# Editing a minibinder against an Rrf2 family regulator

The target was an Rrf2 family transcriptional regulator from Lachnospiraceae.

Target sequence: MQLQMTTDYALRILVELAEQQRVVSSTELSQRLDMPAKYVLQVGRKLKDYQFAHTVSGSKGGYILARAPEDITVYDVMEAFEGTTKINRCLEHSEYCGRSATTSCAVHSLFCEVQHSLEIKLKSETLATLLARNKRRTG

Starting minibinder: NELKKKEKILDKKIKNFQKQLEILIKASEKKPSDELYDKIEEYAKELSFLWRARRAVREAIAKQAQ

Backbone model:
């Protein structure tokens, strides 16, 4: 699975909104993130539609988080923008989502285990934990 | 138990403020004004404080579970 560019932009915008904790214009987001303004606007509409952010109209408008940074997981954002977090097509069919050892499908069982670990990690990371990571790196 | 009660109270306050912020934003779409924008910023600041307070309570609960 390869992450879409819009999903990456969404996470970057959301982390910036979590840091600023105020209404932030699309122009300011574009400048702070070094992100083309057209992508800020495109992704911003999706962030509103998925209820991660509100849009505030007018010349003083922009984007603001709709939910607490610790209430938005990386899993939530990826699922919204990608439509799925499944790494394999056979994992998208419910008959194989049980990790049944009795099926004699070792490859399917392996992918179920990897999928489970991926989901645990993505659900354990939030906008708040991503902010904390940035502060430790920049010191 | 006391920390869990505190968390529930903060959750309810947060939900109320988030709903009020949505109402203010919708009102601003219909009839923009500097007064509505100032209220939006005021509620956003209060939400930021409430979110931080709840996170502190959640961290304290997590430490007790050790």

Every structure and outcome here was predicted by computer, and none was measured in an experiment.

## Trial 1: Positions 18 and 54

The binder edits were Q to E at position 18 and R to K at position 54. Q18 had grazed target A66, R67 and A68, while R54 had formed salt bridges with target E70 and D71.

Due to these edits, the predicted interaction was severely undermined. E18 still brushed the target, but K54 held no steady contact. Lysine kept the charge, so arginine's reach and broad, forked tip may have mattered, though E18 could share the blame.

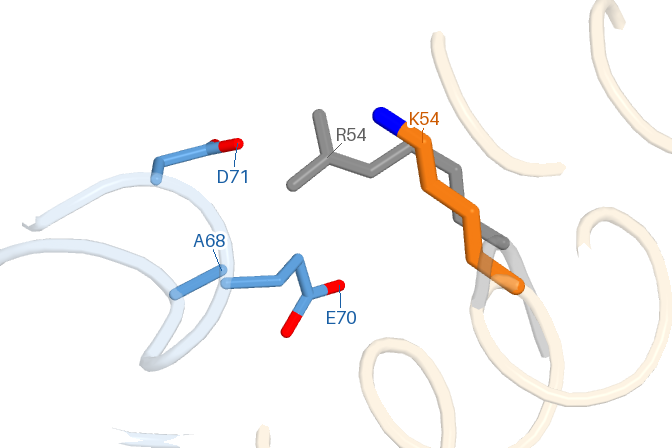
R to K at position 54 near target E70 and D71, with the old side chain gray, the new one orange and target residues blue. Only one of the repeated predictions is pictured each time, with dashes for its possible hydrogen bonds; the text follows the consensus of the predictions, so the two can differ.

## Trial 2: Positions 37 and 48

Next came Y to F at position 37 and S to P at position 48. Y37 had hydrogen-bonded to the backbone of target K60, and S48 to target Q21.

Computed against the working design, the outcome was negative for binding. F37 lay against target V56 and K60, and P48 against Q21, without either hydrogen bond. Proline may also have strained the binder's second helix.

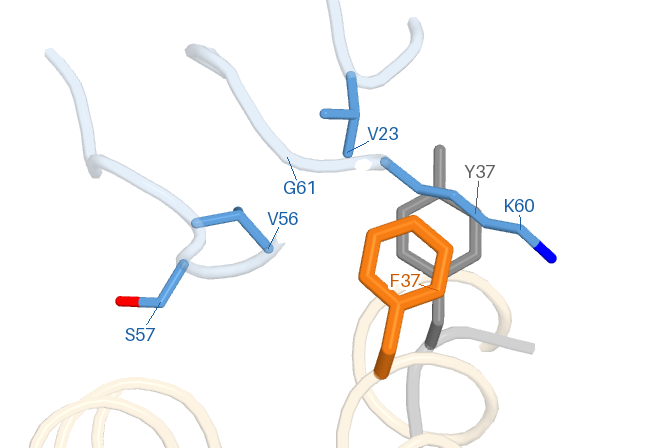
Y to F at position 37, with target V23, V56 and K60.

## Trial 3: Positions 51 and 54

This trial combined W to I at position 51 with R to K at position 54. W51 had rested across target L65, R67, A68 and P69, beside R54's acidic partners.

Basically, the pair pushed predicted binding far downward. No reliable bound arrangement emerged, so new contacts could not be read. Disturbing two neighboring anchors was a plausible cause.

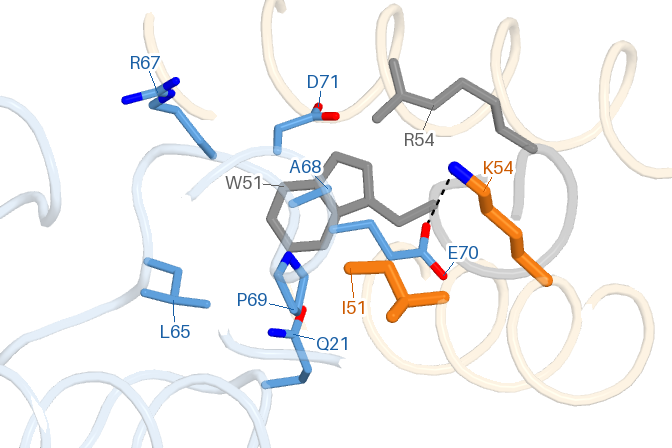
W to I at position 51 and R to K at position 54, with target L65, P69, E70 and D71.

## Trial 4: Positions 22 and 29

The first helix received E to K at position 22 and E to T at position 29. E22 had leaned on target H54, and E29 had skimmed target K48, T55 and S57.

The modelled interaction was essentially undisturbed, and the edits were not kept. K22 still met H54, and T29 grazed S57. Position 22 apparently tolerated either charge.

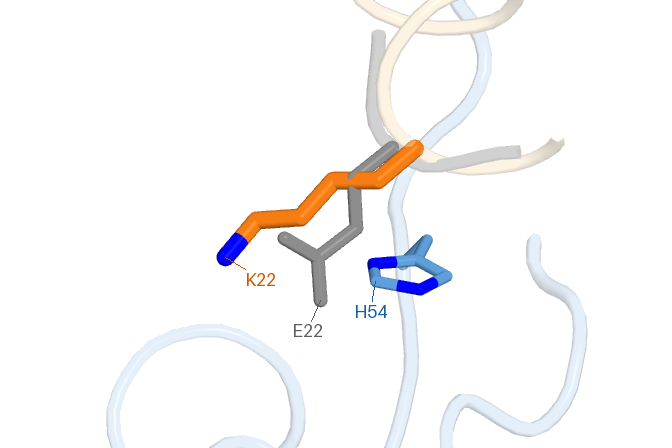
E to K at position 22, beside target H54.

## Trial 5: Positions 22 and 58

Here the edits were E to Q at position 22 and R to Y at position 58. E22 had touched target H54, and R58 had paired with target D71.

Compared with the working design, the computed effect on binding was negative. Q22 preserved its contact, whereas Y58 lay against target E70. Losing the salt bridge was the likelier cost, since tyrosine carries no positive charge.

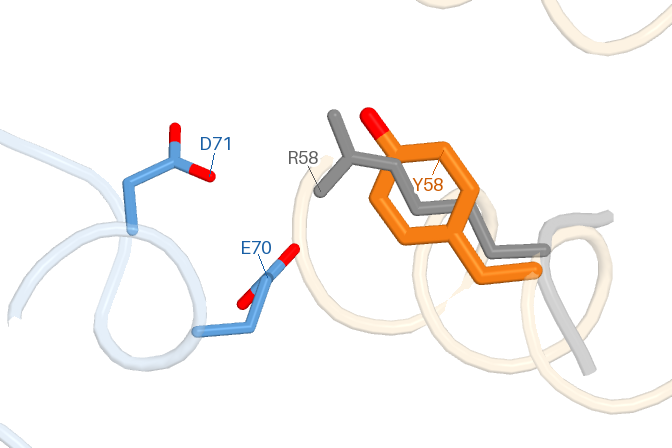
R to Y at position 58, with target E70 and D71.

## Trial 6: Positions 34 and 51

D to E at position 34 accompanied W to K at position 51. D34 had formed a salt bridge with target K60, and W51 had covered the target patch around A68.

These edits sent predicted binding sharply downward, and the binder could not be placed with confidence. Suspicion fell mainly on lysine, a thin, charged substitute for a broad ring beside target R67.

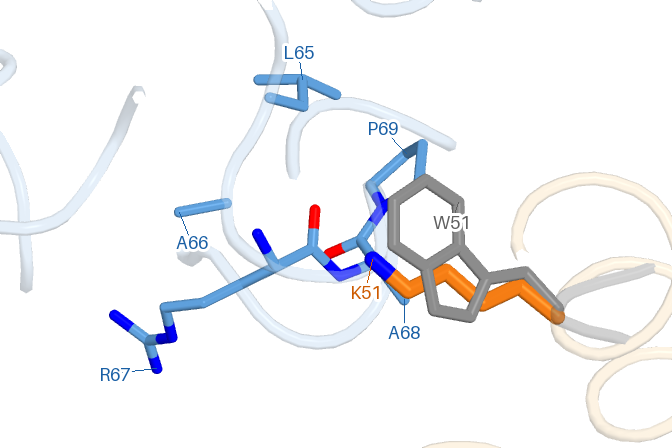
W to K at position 51, overlaid on the earlier design's pose, with target L65 through P69.

## Trial 7: Positions 29 and 48

The edits were E to K at position 29 and S to T at position 48. E29 had lightly touched target K48, T55 and S57, while binder S48 had hydrogen-bonded to target Q21.

Due to this pair, the predicted interaction was undermined. K29 gained a hydrogen bond to target T55 but sat near target K48, where repulsion may have outweighed it. Binder T48 touched Q21 without the hydrogen bond or any new partner to compensate.

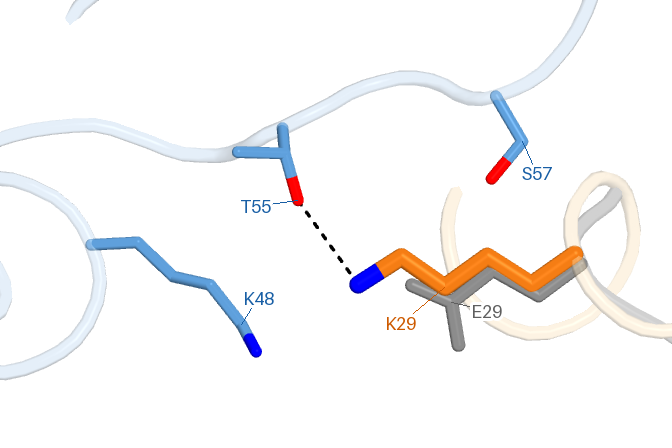
E to K at position 29, with target K48, T55 and S57.

## Trial 8: Positions 18 and 37

Q to E at position 18 returned, alongside Y to D at position 37. Q18 had skimmed the target's A66 to A68 loop, and Y37 had held target K60.

The computed outcome was strongly negative for binding, with no dependable arrangement to inspect. Aspartate may have been costly to shield from water near target V56, but E18 had now featured in two large drops and could not be cleared.

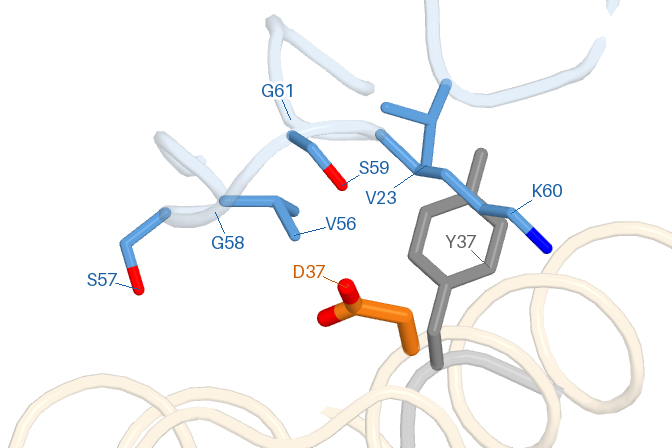
Y to D at position 37, with target V23 and V56 through G61.

## Trial 9: Positions 22 and 54

This trial paired E to L at position 22 with R to W at position 54. E22 had contacted target H54, and R54 had bridged target E70 and D71.

Basically, the edits drove expected binding far downward. L22 hardly reached the histidine, W54 leaned on E70, and binder R58 lost its salt bridge too. The bulky, neutral ring probably disrupted the whole charged cluster.

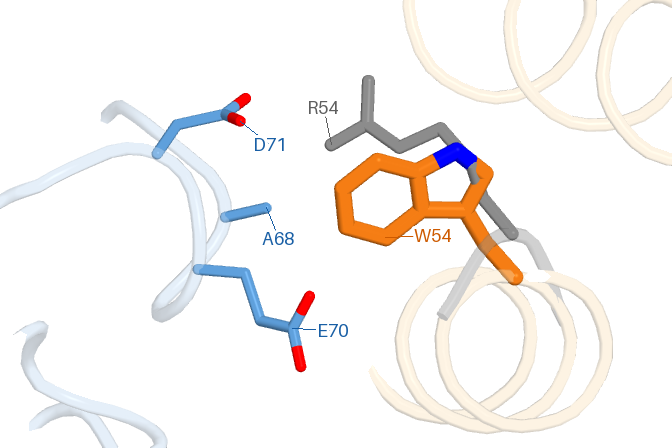
R to W at position 54, with target A68, E70 and D71.

## Trial 10: Positions 34 and 54

Next were D to K at position 34 and R to S at position 54. Both old residues had made salt bridges, D34 with target K60 and R54 with target E70 and D71.

The modelled interaction was badly undermined. Neither replacement held a steady contact, although binder A44 settled against target I64. Every trial replacing R54 had fared very poorly, suggesting a need for arginine, though none changed it alone.

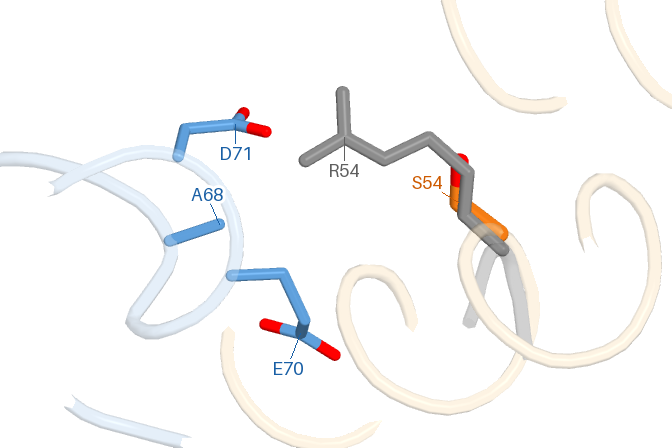
R to S at position 54, with target A68, E70 and D71.

## Trial 11: Positions 28 and 55

The still unchanged working design received S to N at position 28 and R to A at position 55. S28 had lacked a steady partner, and R55 had rested against target E70.

Computed against the working design, the outcome was positive for binding, and both edits were carried forward. N28 hydrogen-bonded to the backbone of target S57, while A55 only grazed E70. Binder E29 gained a salt bridge with target K48, and D34 lost its own with target K60. Asparagine's longer reach or alanine's preference for helices could have helped.

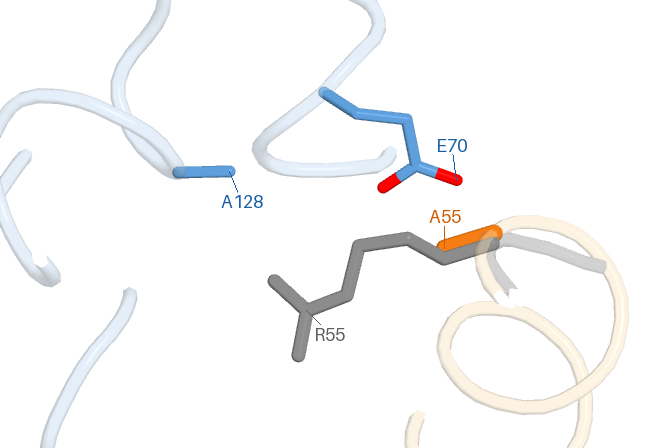
R to A at position 55, with target E70 and A128.

## Trial 12: Positions 11 and 48

The edits were D to N at position 11 and S to F at position 48. D11 had made no lasting contact, while S48 had touched and hydrogen-bonded to target Q21.

Basically, the pair pushed predicted binding upward, and both joined the working design. F48 gave up the hydrogen bond but spread across target Q21, I64 and L65. With N11 still unengaged, covering those hydrophobic strand residues was the likelier source of the gain.

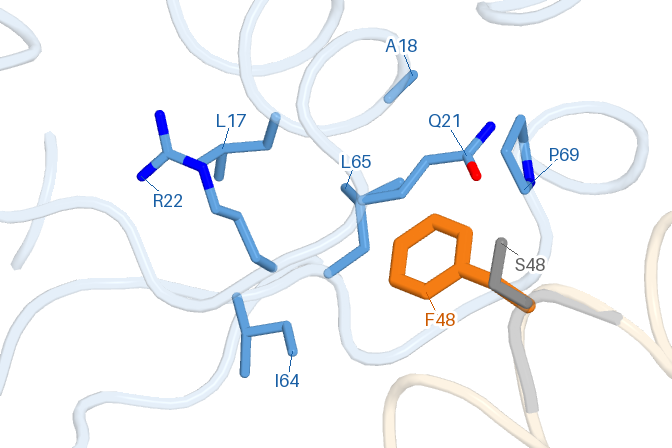
S to F at position 48, with target Q21, I64 and L65.

## Trial 13: Positions 41 and 51

E to Q at position 41 came with W to V at position 51. E41 had leaned on target V23, and W51 had spanned target L65 through P69.

Due to these edits, the predicted interaction was weakened. Q41 added a hydrogen bond to V23's backbone, but V51 reached only target A68. Like isoleucine and lysine, valine probably covered too little of this surface.

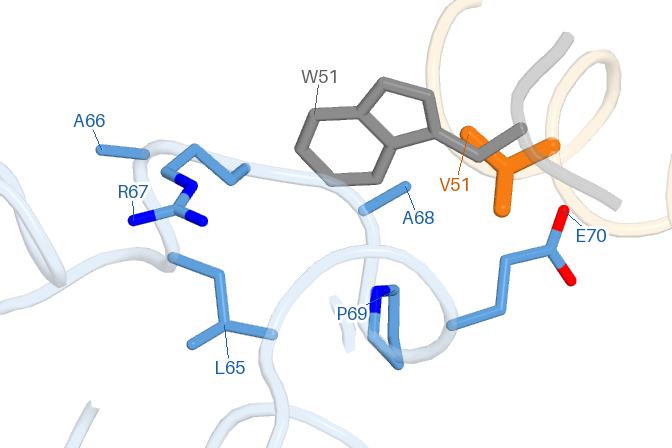
W to V at position 51, with target L65 through E70.

## Trial 14: Positions 29 and 37

This trial made E to D at position 29 and Y to N at position 37. E29 had paired with target K48, while Y37 had contacted target V23, V56 and K60, including that lysine's backbone.

The computed outcome was about flat for binding, and the working design stayed. D29 hydrogen-bonded to target S57, and N37 touched only K60. The contacts did not readily explain this tolerance, but tyrosine appeared replaceable here.

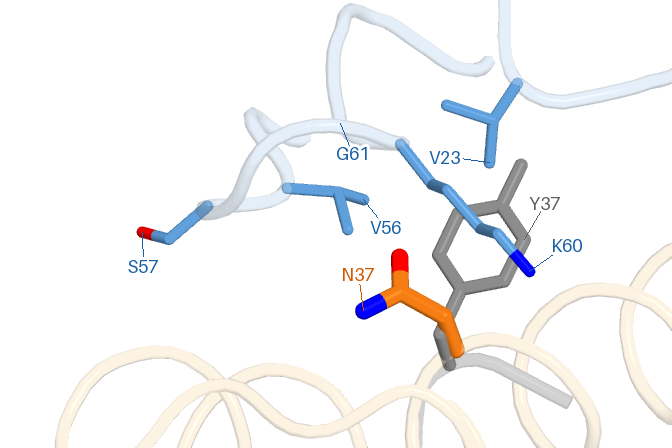
Y to N at position 37, with target V23, V56 and K60.

## Trial 15: Positions 41 and 48

E to Q at position 41 was now paired with F to L at position 48. E41 had touched target V23, and F48 had covered target Q21, I64 and L65.

Together they pushed predicted binding downward. Q41 again bonded to V23's backbone, but L48 retained only Q21. Hydrophobicity alone seemed insufficient without the ring's reach to the strand.

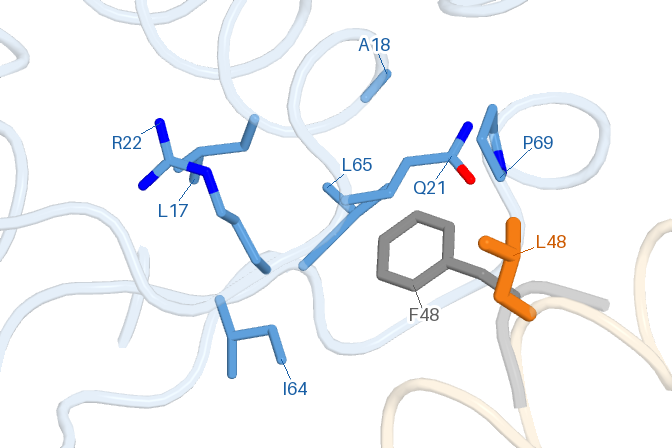
F to L at position 48, with target Q21, I64 and L65.

## Trial 16: Positions 40 and 44

The edits were I to L at position 40 and A to K at position 44. I40 had sat against target V56, and A44 had just brushed target I64.

Due to this pair, the modelled interaction was greatly undermined. L40 kept its partner, and K44 pressed against target R22, V23 and I64. Elsewhere, binder I25, E29 and E41 lost contacts with target V56, K48 and V23, respectively. A long, positive side chain beside R22 may have wedged the surfaces apart.

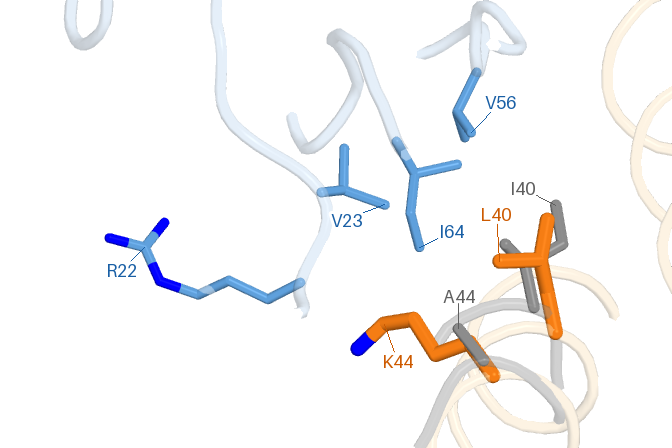
A to K at position 44 and I to L at position 40, with target R22, V23, V56 and I64.

## The resulting design

The best design carried the edits from trials 11 and 12. It was predicted to bind far better than the start, with a confidently modelled interface.

Final sequence: NELKKKEKILNKKIKNFQKQLEILIKANEKKPSDELYDKIEEYAKELFFLWRARAAVREAIAKQAQ

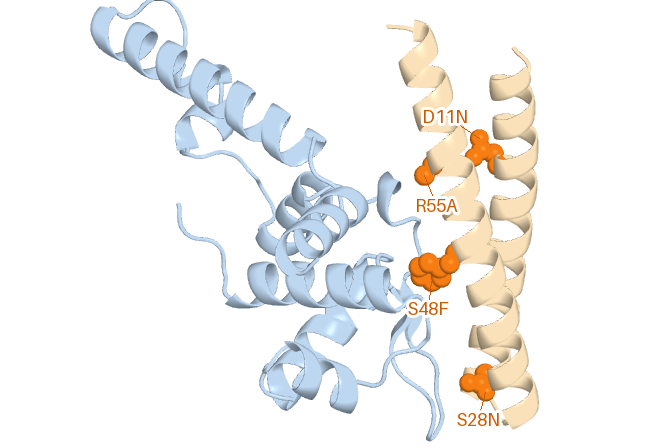
The final complex, with the target pale blue, the binder pale orange and side chains that differ from the start as orange spheres.

## What this target wants

Because edits came in pairs, individual preferences remained inferences. The predictions favored two aromatics on the binder's second helix: F48 against target Q21, I64 and L65, and W51 across target L65 through P69. Beside them, they favored R54 facing target E70 and D71, and R58 facing D71.

On the first helix, the favored design had N28 bonding to the backbone of target S57 and E29 pairing with target K48. Binder I25 and I40 supplied hydrophobic contact with target V56, and R52 bonded to target Q21, though I25 and R52 were never varied. Position 22 tolerated lysine, 37 tolerated asparagine, and 55 needed no arginine.

The predictions disfavored designs that shrank either aromatic or replaced R54 or R58. They also argued for keeping position 44 small and, more tentatively, avoiding proline or threonine at 48, lysine at 29, and acidic residues at 18 or 37.